The target is a small proteinase inhibitor, and the binder is a nanobody (VHH) of 119 residues.

Target sequence: MSDCRGKNSWPELKGTEGDAAVRIIERENRFVDAQIVLEGTIVTQDFRCDRVRVWVDTNGIVTRVPQIG

Starting nanobody: EVQLVESGGGLVQPGGSLTLSCAASGFTSGIDFNAWYRQAPGKKRELVAGILSNGRTFYMDSVKGRFTISRDNAKNSVYLQMNSLRAEDTAVYYCAAAVQSRRRLYRYWGQGTLVTVSS

Modelled complex:
Amino acid sequence: MSDCRGKNSWPELKGTEGDAAVRIIERENRFVDAQIVLEGTIVTQDFRCDRVRVWVDTNGIVTRVPQIG
Amino acid sequence: EVQLVESGGGLVQPGGSLTLSCAASGFTSGIDFNAWYRQAPGKKRELVAGILSNGRTFYMDSVKGRFTISRDNAKNSVYLQMNSLRAEDTAVYYCAAAVQSRRRLYRYWGQGTLVTVSS
């Protein structure tokens, strides 16, 4: 898992709009797929180097620091 | 086309009960989050209660124990049971739905239904 390529965390995107965050993440790391996830959704506990979950509240605002995982 | 249609608003005395209903139509994918918001004059719209497709619910503190959100998937409907109503519950209540796609959260709103709690 330590072999993930490129930028792996986006602390600056917490509190921004989720759709904008997705675009920024994929622009800044071309090896990841950024995915909107609504807070409270049950997700798998696996780790993937090609995934960034962008957690959002019901207003679509990023609630957690997006990171590879 | 996507529609959310509220019903059940009206005038009720303090301590009374009211059930709001919201019928959803035109959604081609499942709804990931249903909610009721409310807005009183001069105030921001606020989340009252919500329910995720997995059944997890959320309530604002002032309505816990008095309001219950529920969802009937077969009818594509969501309900808000409001008990022990107070004057401060007076507001326009809006049904909302959210659909998460891979890259975006889409939000949809009903037209609103007025609830007035008055002696």
């Amino acid at each position: 898992m330590s072999d993930c390529r490129g930028k792996n965390s986006w602390p600056e995107l917490k509190g921004t709009e989720g759709d904008a965050a997705v675009r920024i993440i994929e622009r800044e790391n071309r090896f990841v797929d950024a995915q909107i996830v609504l807070e409270g959704t049950i997700v798998t506990q696996d780790f993937r180097c090609d995934r960034v979950r962008v957690w959002v509240d019901t207003n679509g605002i990023v609630t957690r620091v997006p990171q590879i995982g | 086309e996507v529609q959310l249609v509220e019903s059940g608003g009206g005038l009720v005395q303090p301590g009374g009960s009211l059930t709001l209903s919201c019928a959803a139509s035109g959604f081609t994918s499942g709804i990931d989050f249903n909610a009721w918001y409310r807005q009183a004059p001069g105030k921001k719209r606020e989340l009252v209660a919500g329910i995720l497709s997995n059944g997890r619910t959320f309530y604002m503190d002032s309505v816990k124990g008095r309001f219950t959100i529920s969802r009937d998937n077969a009818k594509n409907s969501v309900y808000l049971q409001m008990n022990s109503l107070r004057a401060e519950d007076t507001a326009v209540y809006y049904c909302a739905a959210a659909v998460q796609s891979r890259r975006r959260l889409y939000r949809y709103w009903g037209q609103g239904t007025l609830v007035t709690v008055s002696s």

The site spans a target helix (D19, V22, R23, E26), strand residues (D33 to I36, L38, V56) and two loops (E39 to I42, D57 to G60). Numbering is sequential along each chain and follows no antibody scheme, and all substitutions are in the nanobody. Every binding outcome here comes from scoring the interface of a predicted structure, so neither is measured.

## Candidate 1: F33->Q

In the starting nanobody, F33 of CDR1 rests against target L38 and T58. With F33->Q, predicted affinity is lower, and the start remains the working design. No reliable pose emerges, so a loss of nonpolar packing is only a plausible cause.

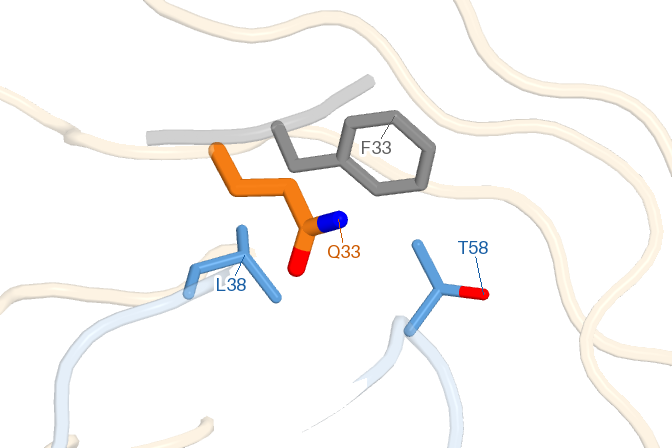
F33->Q beside target L38 and T58, with the old side chain gray, the new one orange and target residues blue. Here and below, any dashes link polar atoms that lie close in one sampled model; the description keeps to bonds found in a majority of the models.

## Candidate 2: R102->A, R104->E, R107->K

Three CDR3 arginines change together. R102 forms a salt bridge with target D33 and a backbone hydrogen bond with I36, R104 pairs with target D19, and R107 hydrogen-bonds to target N59. The candidate is predicted to bind worse and is dropped. Its pose is uncertain. Glutamate may repel target D19, but no substitution is tested alone.

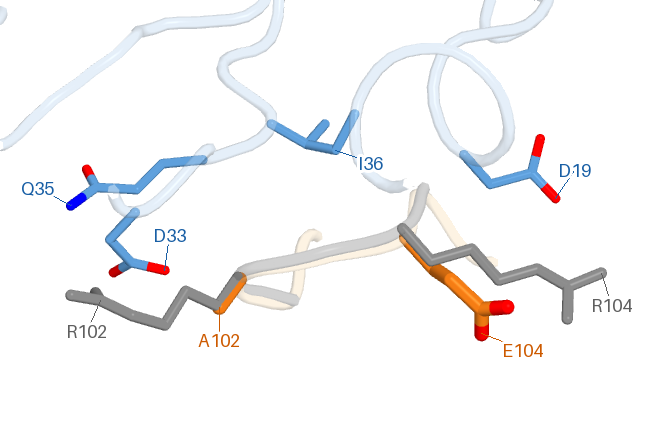
R102->A and R104->E with target D19, D33, Q35 and I36.

## Candidate 3: F33->L

F33->L replaces the ring lying against target L38 and T58 with an aliphatic side chain. The result is a predicted gain, and this becomes the working design. Leucine keeps both contacts. Set beside the glutamine result, this suggests a preference for a nonpolar group less bulky than phenylalanine.

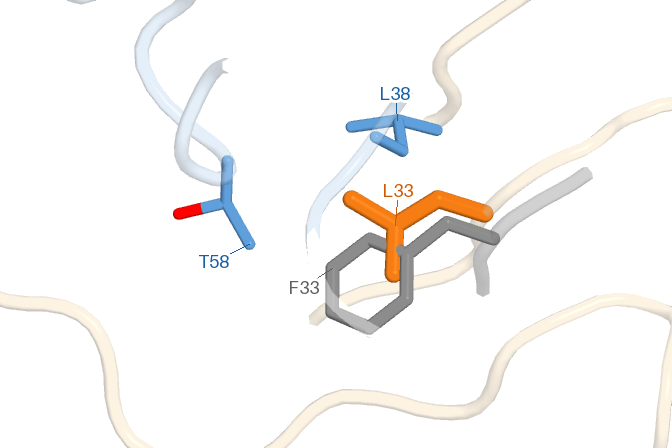
F33->L next to target L38 and T58.

## Candidate 4: R103->K

R103 of CDR3 lies against target V22 and forms salt bridges with E26 and D33. Predicted affinity is higher with R103->K, which is carried forward. Lysine preserves these interactions and adds a hydrogen bond to the backbone of target A34, while binder R102 gains packing against target Q35. The compact ammonium group probably fits this acidic spot better than arginine's broad guanidinium.

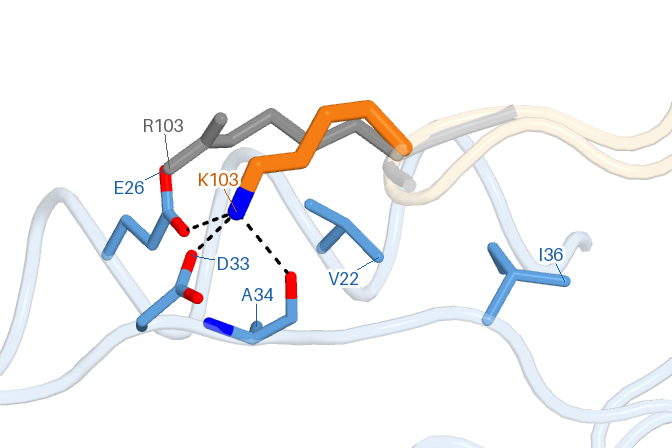
R103->K among target V22, E26, D33 and A34.

## Candidate 5: R107->L

In the working design, R107 of CDR3 sits against target N59. R107->L is computed to be unfavorable, so arginine stays. Leucine only grazes target T58 and N59, and is probably too short and too nonpolar to engage this polar loop.

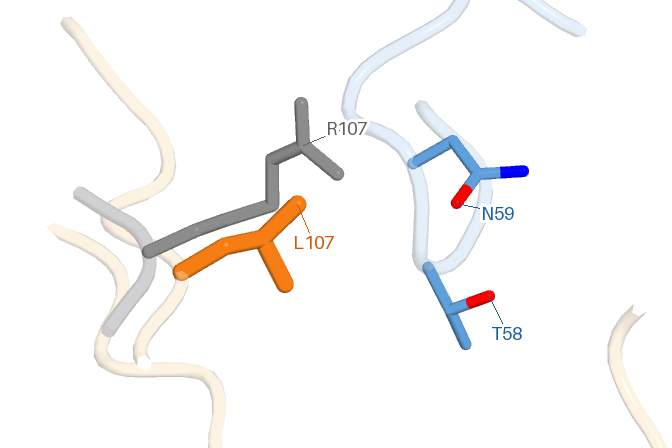
R107->L near target T58 and N59.

## Candidate 6: D32->G, L52->I, S101->Y

Each CDR receives one substitution. Binder L52 packs against target L38 and G40, whereas D32 and S101 only brush target L38 and I36, respectively. A large predicted loss follows, and the set is discarded. The nanobody cannot be placed with confidence, so contacts offer no explanation. Added flexibility from glycine, altered branching from isoleucine or tyrosine's bulk could each contribute.

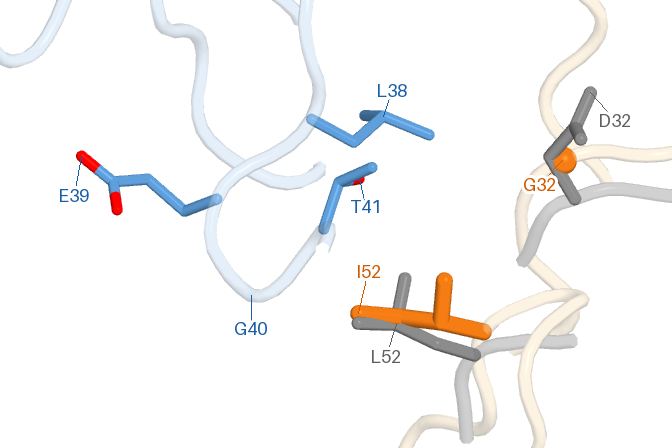
L52->I and D32->G with target L38, E39, G40 and T41.

## Candidate 7: Q100->V, R102->P

In CDR3, Q100 hydrogen-bonds to the backbone of target L38. R102 pairs with target D33, lies against Q35 and shares a backbone hydrogen bond with I36. Replacing both is predicted to stabilize the complex, and the pair enters the working design.

V100 packs against target I36 and L38. P102 keeps only the backbone bond, and binder L105 gains a hydrogen bond from its backbone to target D19. Nonpolar packing and a stiffer loop may outweigh the lost polar contacts, though the two substitutions cannot be credited separately.

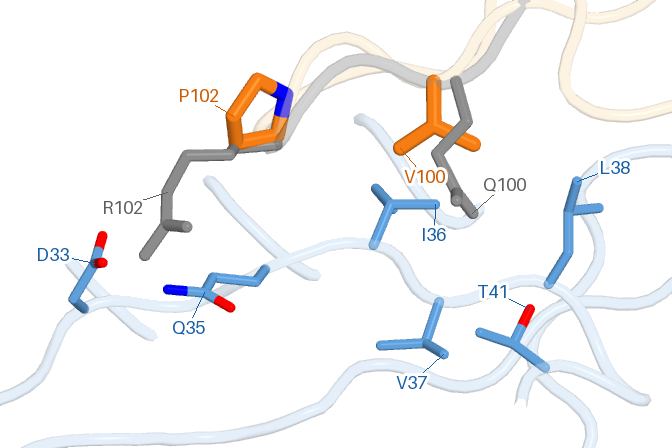
R102->P and Q100->V along target D33, Q35, I36 and L38.

## Candidate 8: K103->I

K103->I removes the charged side chain that contacts target V22, E26, D33 and the A34 backbone. This candidate is predicted to bind worse, and lysine is retained. Isoleucine keeps only the V22 contact, which suggests that the salt bridges and hydrogen bond supply much of this position's value.

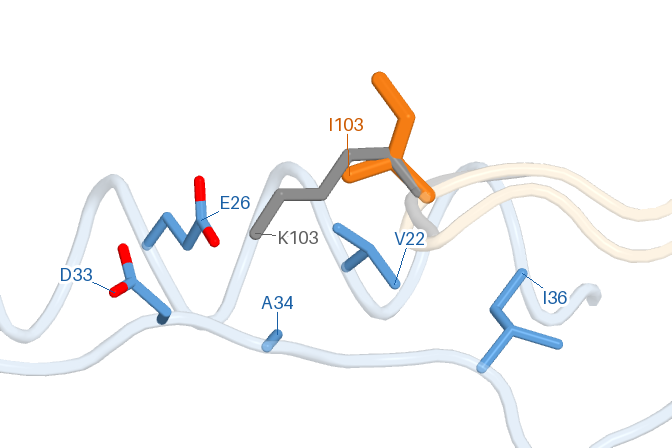
K103->I among target V22, E26, D33 and A34.

## Candidate 9: V100->I

V100->I adds one carbon to the side chain touching target I36 and L38. Predicted affinity is essentially unchanged, and valine stays. Isoleucine meets the same partners, and binder P102 picks up contact with target Q35. The patch appears to accept either branched residue.

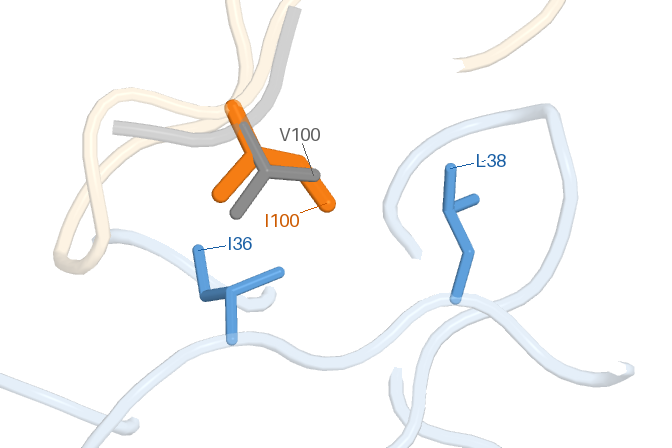
V100->I beside target I36 and L38.

## Candidate 10: L105->F

L105 of CDR3 touches target L38 and hydrogen-bonds through its backbone to target D19. L105->F is computed to be favorable and is adopted. The backbone bond persists, while the ring lies against target V56, N59 and G60. Binder R107 gains a hydrogen bond to the target T58 backbone, although V100 loses its packing against target L38. The larger, flat side chain probably covers this loop more fully.

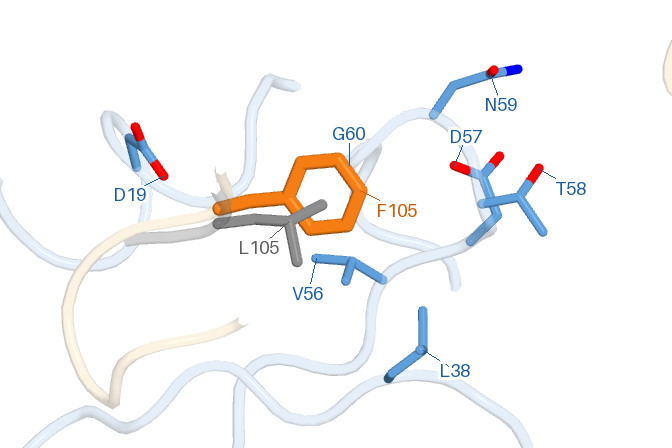
L105->F with target D19, L38, V56, N59 and G60.

## Candidate 11: R56->Y, F58->I, S101->T

In CDR2, R56 hydrogen-bonds to the backbone of target G40, and F58 rests on target T58. S101 of CDR3 only skims target I36. With all three replaced, predicted affinity is higher, giving a new working design.

Y56 packs against target G40, while I58 and T101 make only marginal contact. Binder P102 gains packing with target Q35, and K103 loses it with target V22. These mixed changes do not clearly explain the result or single out a substitution.

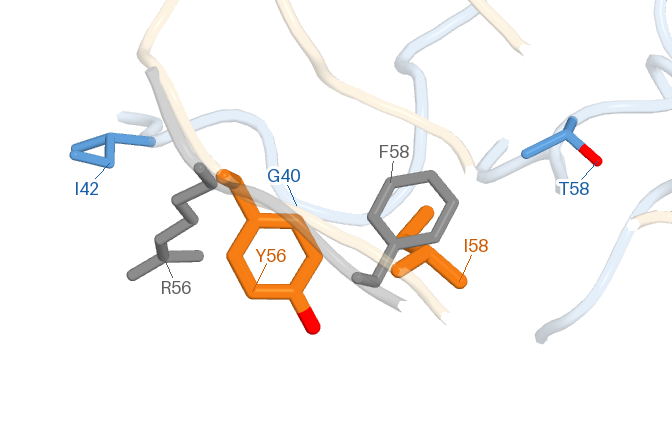
R56->Y and F58->I near target G40, I42 and T58.

## Candidate 12: F105->Y, R107->L

Binder F105 covers target V56, N59 and G60, and R107 hydrogen-bonds to target N59 and the T58 backbone. The double substitution is predicted to destabilize the complex severely and is not kept.

Y105 lies elsewhere, against target V37 and T41, with a hydrogen bond to the I42 backbone, and L107 scarcely reaches target T41. Binder R104 gains a salt bridge to target D19, but binder Y37 and K103 lose hydrogen bonds to target T58 and A34. The pose appears to shift. R107->L was already a predicted loss alone, so tyrosine's share is unclear.

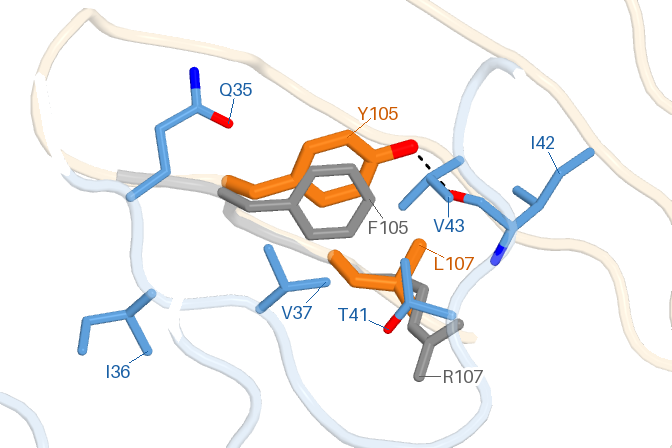
F105->Y and R107->L near target V37, T41 and I42, with the old binder laid onto the new pose.

## Candidate 13: Y56->Q

Y56->Q removes the CDR2 ring that rests on target G40. The substitution is computed to be about neutral, and tyrosine remains. Glutamine also packs there, suggesting that a ring is not essential. Binder R107 loses its bond to the target T58 backbone at no evident net cost.

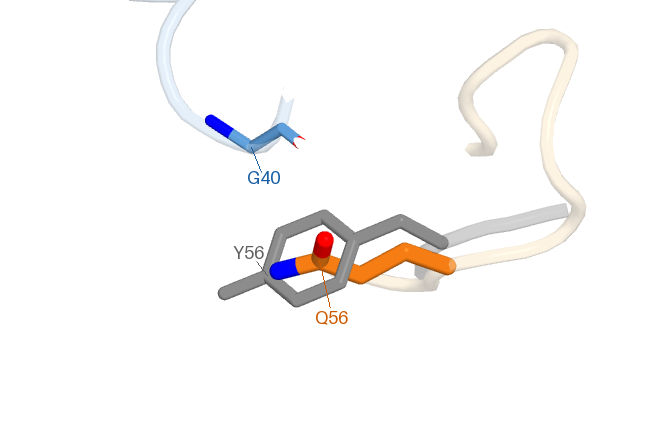
Y56->Q beside target G40.

## Candidate 14: I58->Y, F105->E

Binder I58 makes glancing contact with target T58, while F105 lies against target V56, N59 and G60. Predicted affinity is far lower after the two substitutions, and neither is kept. No dependable pose is found. Burying a charge in place of the ring, near acidic target D19, is a plausible penalty, though Y58 may also contribute.

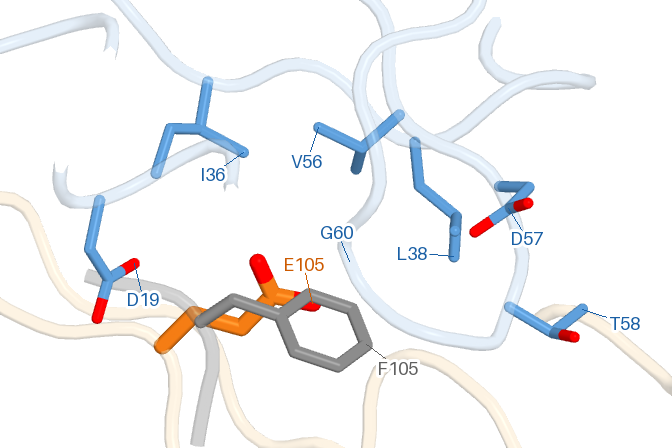
F105->E near target D19, V56, D57 and G60, with the variant laid onto the earlier design's pose.

## Candidate 15: D32->T, L33->Q, L52->I

Binder D32 brushes target L38, L33 contacts target T58, and L52 sits against target L38 and G40. The combination gives a predicted loss, leaving the working design in place.

All three new residues pack against target L38, and Q33 hydrogen-bonds to the target T58 backbone. However, the binder's framework Y37 and CDR3 R107 lose their hydrogen bonds to T58. Glutamine may compete with them, consistent with its predicted loss in candidate 1, but its effect is not isolated here.

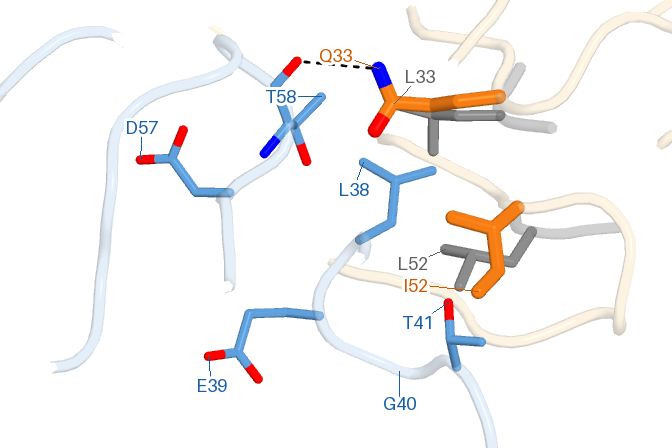
L52->I and L33->Q with target L38, G40 and T58.

## Candidate 16: L33->V, N54->S

Both substitutions shorten a side chain: L33 touches target T58, and N54 of CDR2 hydrogen-bonds to the target G40 backbone. The candidate is predicted to bind far worse and is set aside.

V33 packs against target L38 and T58, but S54 has no lasting contact. Binder framework residues Y37 and L47 also lose their hold on target T58. Weaker anchoring on both target loops probably outweighs new polar contacts from binder R104 and R107.

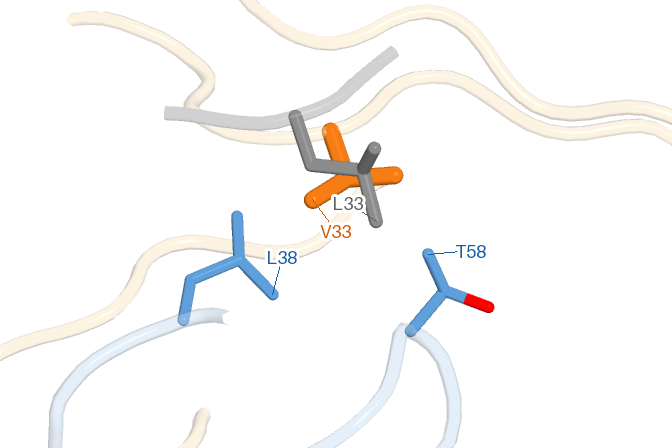
L33->V beside target L38 and T58.

## Candidate 17: P102->T

Binder P102 lies against target Q35 and shares a backbone hydrogen bond with I36. P102->T leaves predicted affinity about level, and proline stays. Threonine reproduces both contacts, so backbone pairing seems to matter more here than proline's rigidity.

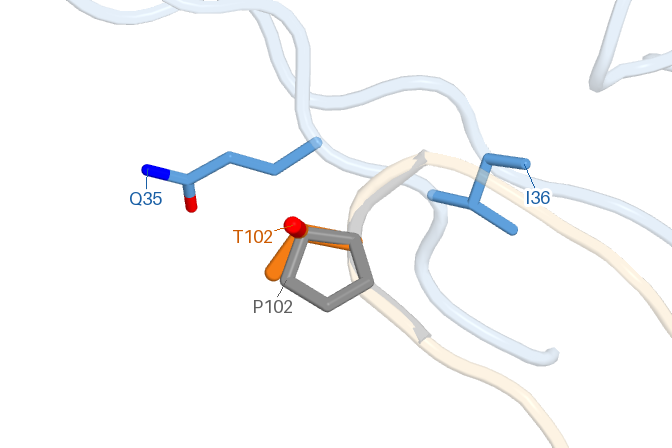
P102->T next to target Q35 and I36.

## Candidate 18: L33->N, N54->L, R104->Y

Binder L33 contacts target T58, and N54 bonds to the target G40 backbone. R104 rests on target D19, close to the like charge of target R23. The three substitutions are computed to be strongly unfavorable and are dropped.

N33 still meets target T58, but L54 only grazes target I42, and Y104 hardly reaches target D19 and I36. Binder Y37 loses its bond to the T58 backbone, and binder L47 its packing there. These losses and the missing G40 bond probably exceed any relief of charge repulsion.

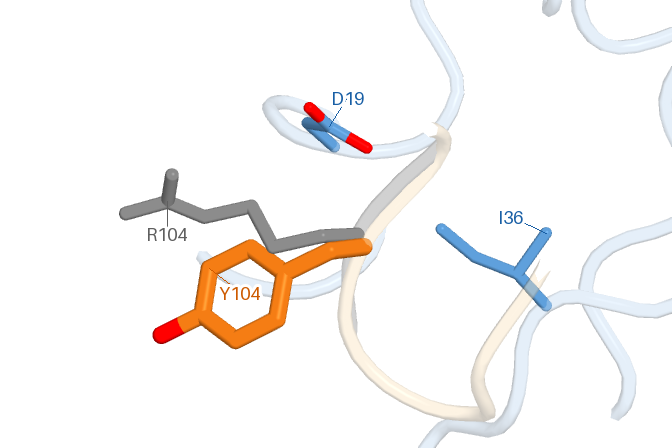
R104->Y near target D19 and I36.

## The final design

The best design overall is candidate 11, which is predicted to bind far better than the start and has a confidently modelled interface. It carries F33->L, R56->Y, F58->I, Q100->V, S101->T, R102->P, R103->K and L105->F.

Final sequence: EVQLVESGGGLVQPGGSLTLSCAASGFTSGIDLNAWYRQAPGKKRELVAGILSNGYTIYMDSVKGRFTISRDNAKNSVYLQMNSLRAEDTAVYYCAAAVVTPKRFYRYWGQGTLVTVSS

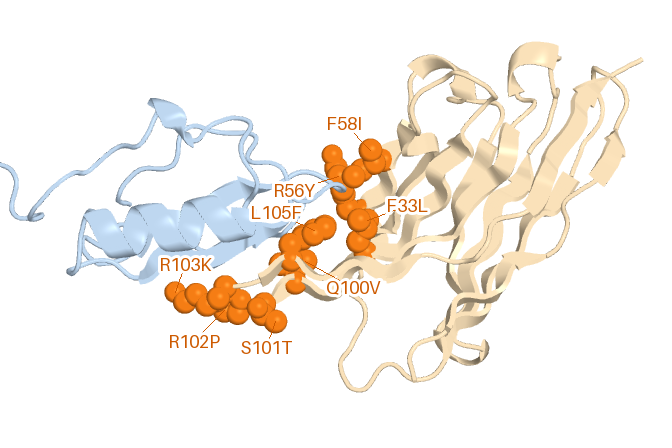
The final complex, with the target pale blue, the binder pale orange and side chains that differ from the start as orange spheres.

The predictions most clearly favor three binder features, each supported by a single substitution: leucine at 33 against target T58, lysine at 103 between target E26 and D33, and phenylalanine at 105 over target V56, N59 and G60. They also favor keeping the hydrogen bonds from binder Y37 and R107 to target T58 and N59 and, on evidence from combined substitutions only, from binder N54 to target G40. There is more latitude at binder 100 (valine or isoleucine), 56 (tyrosine or glutamine) and 102 (proline or threonine, with the backbone paired to target I36).

The predictions argue against polar residues at binder 33 and aliphatic replacements at 103 or 107. More tentatively, they disfavor a negative charge at 104 or 105, and changes that pull the nanobody framework away from target T58.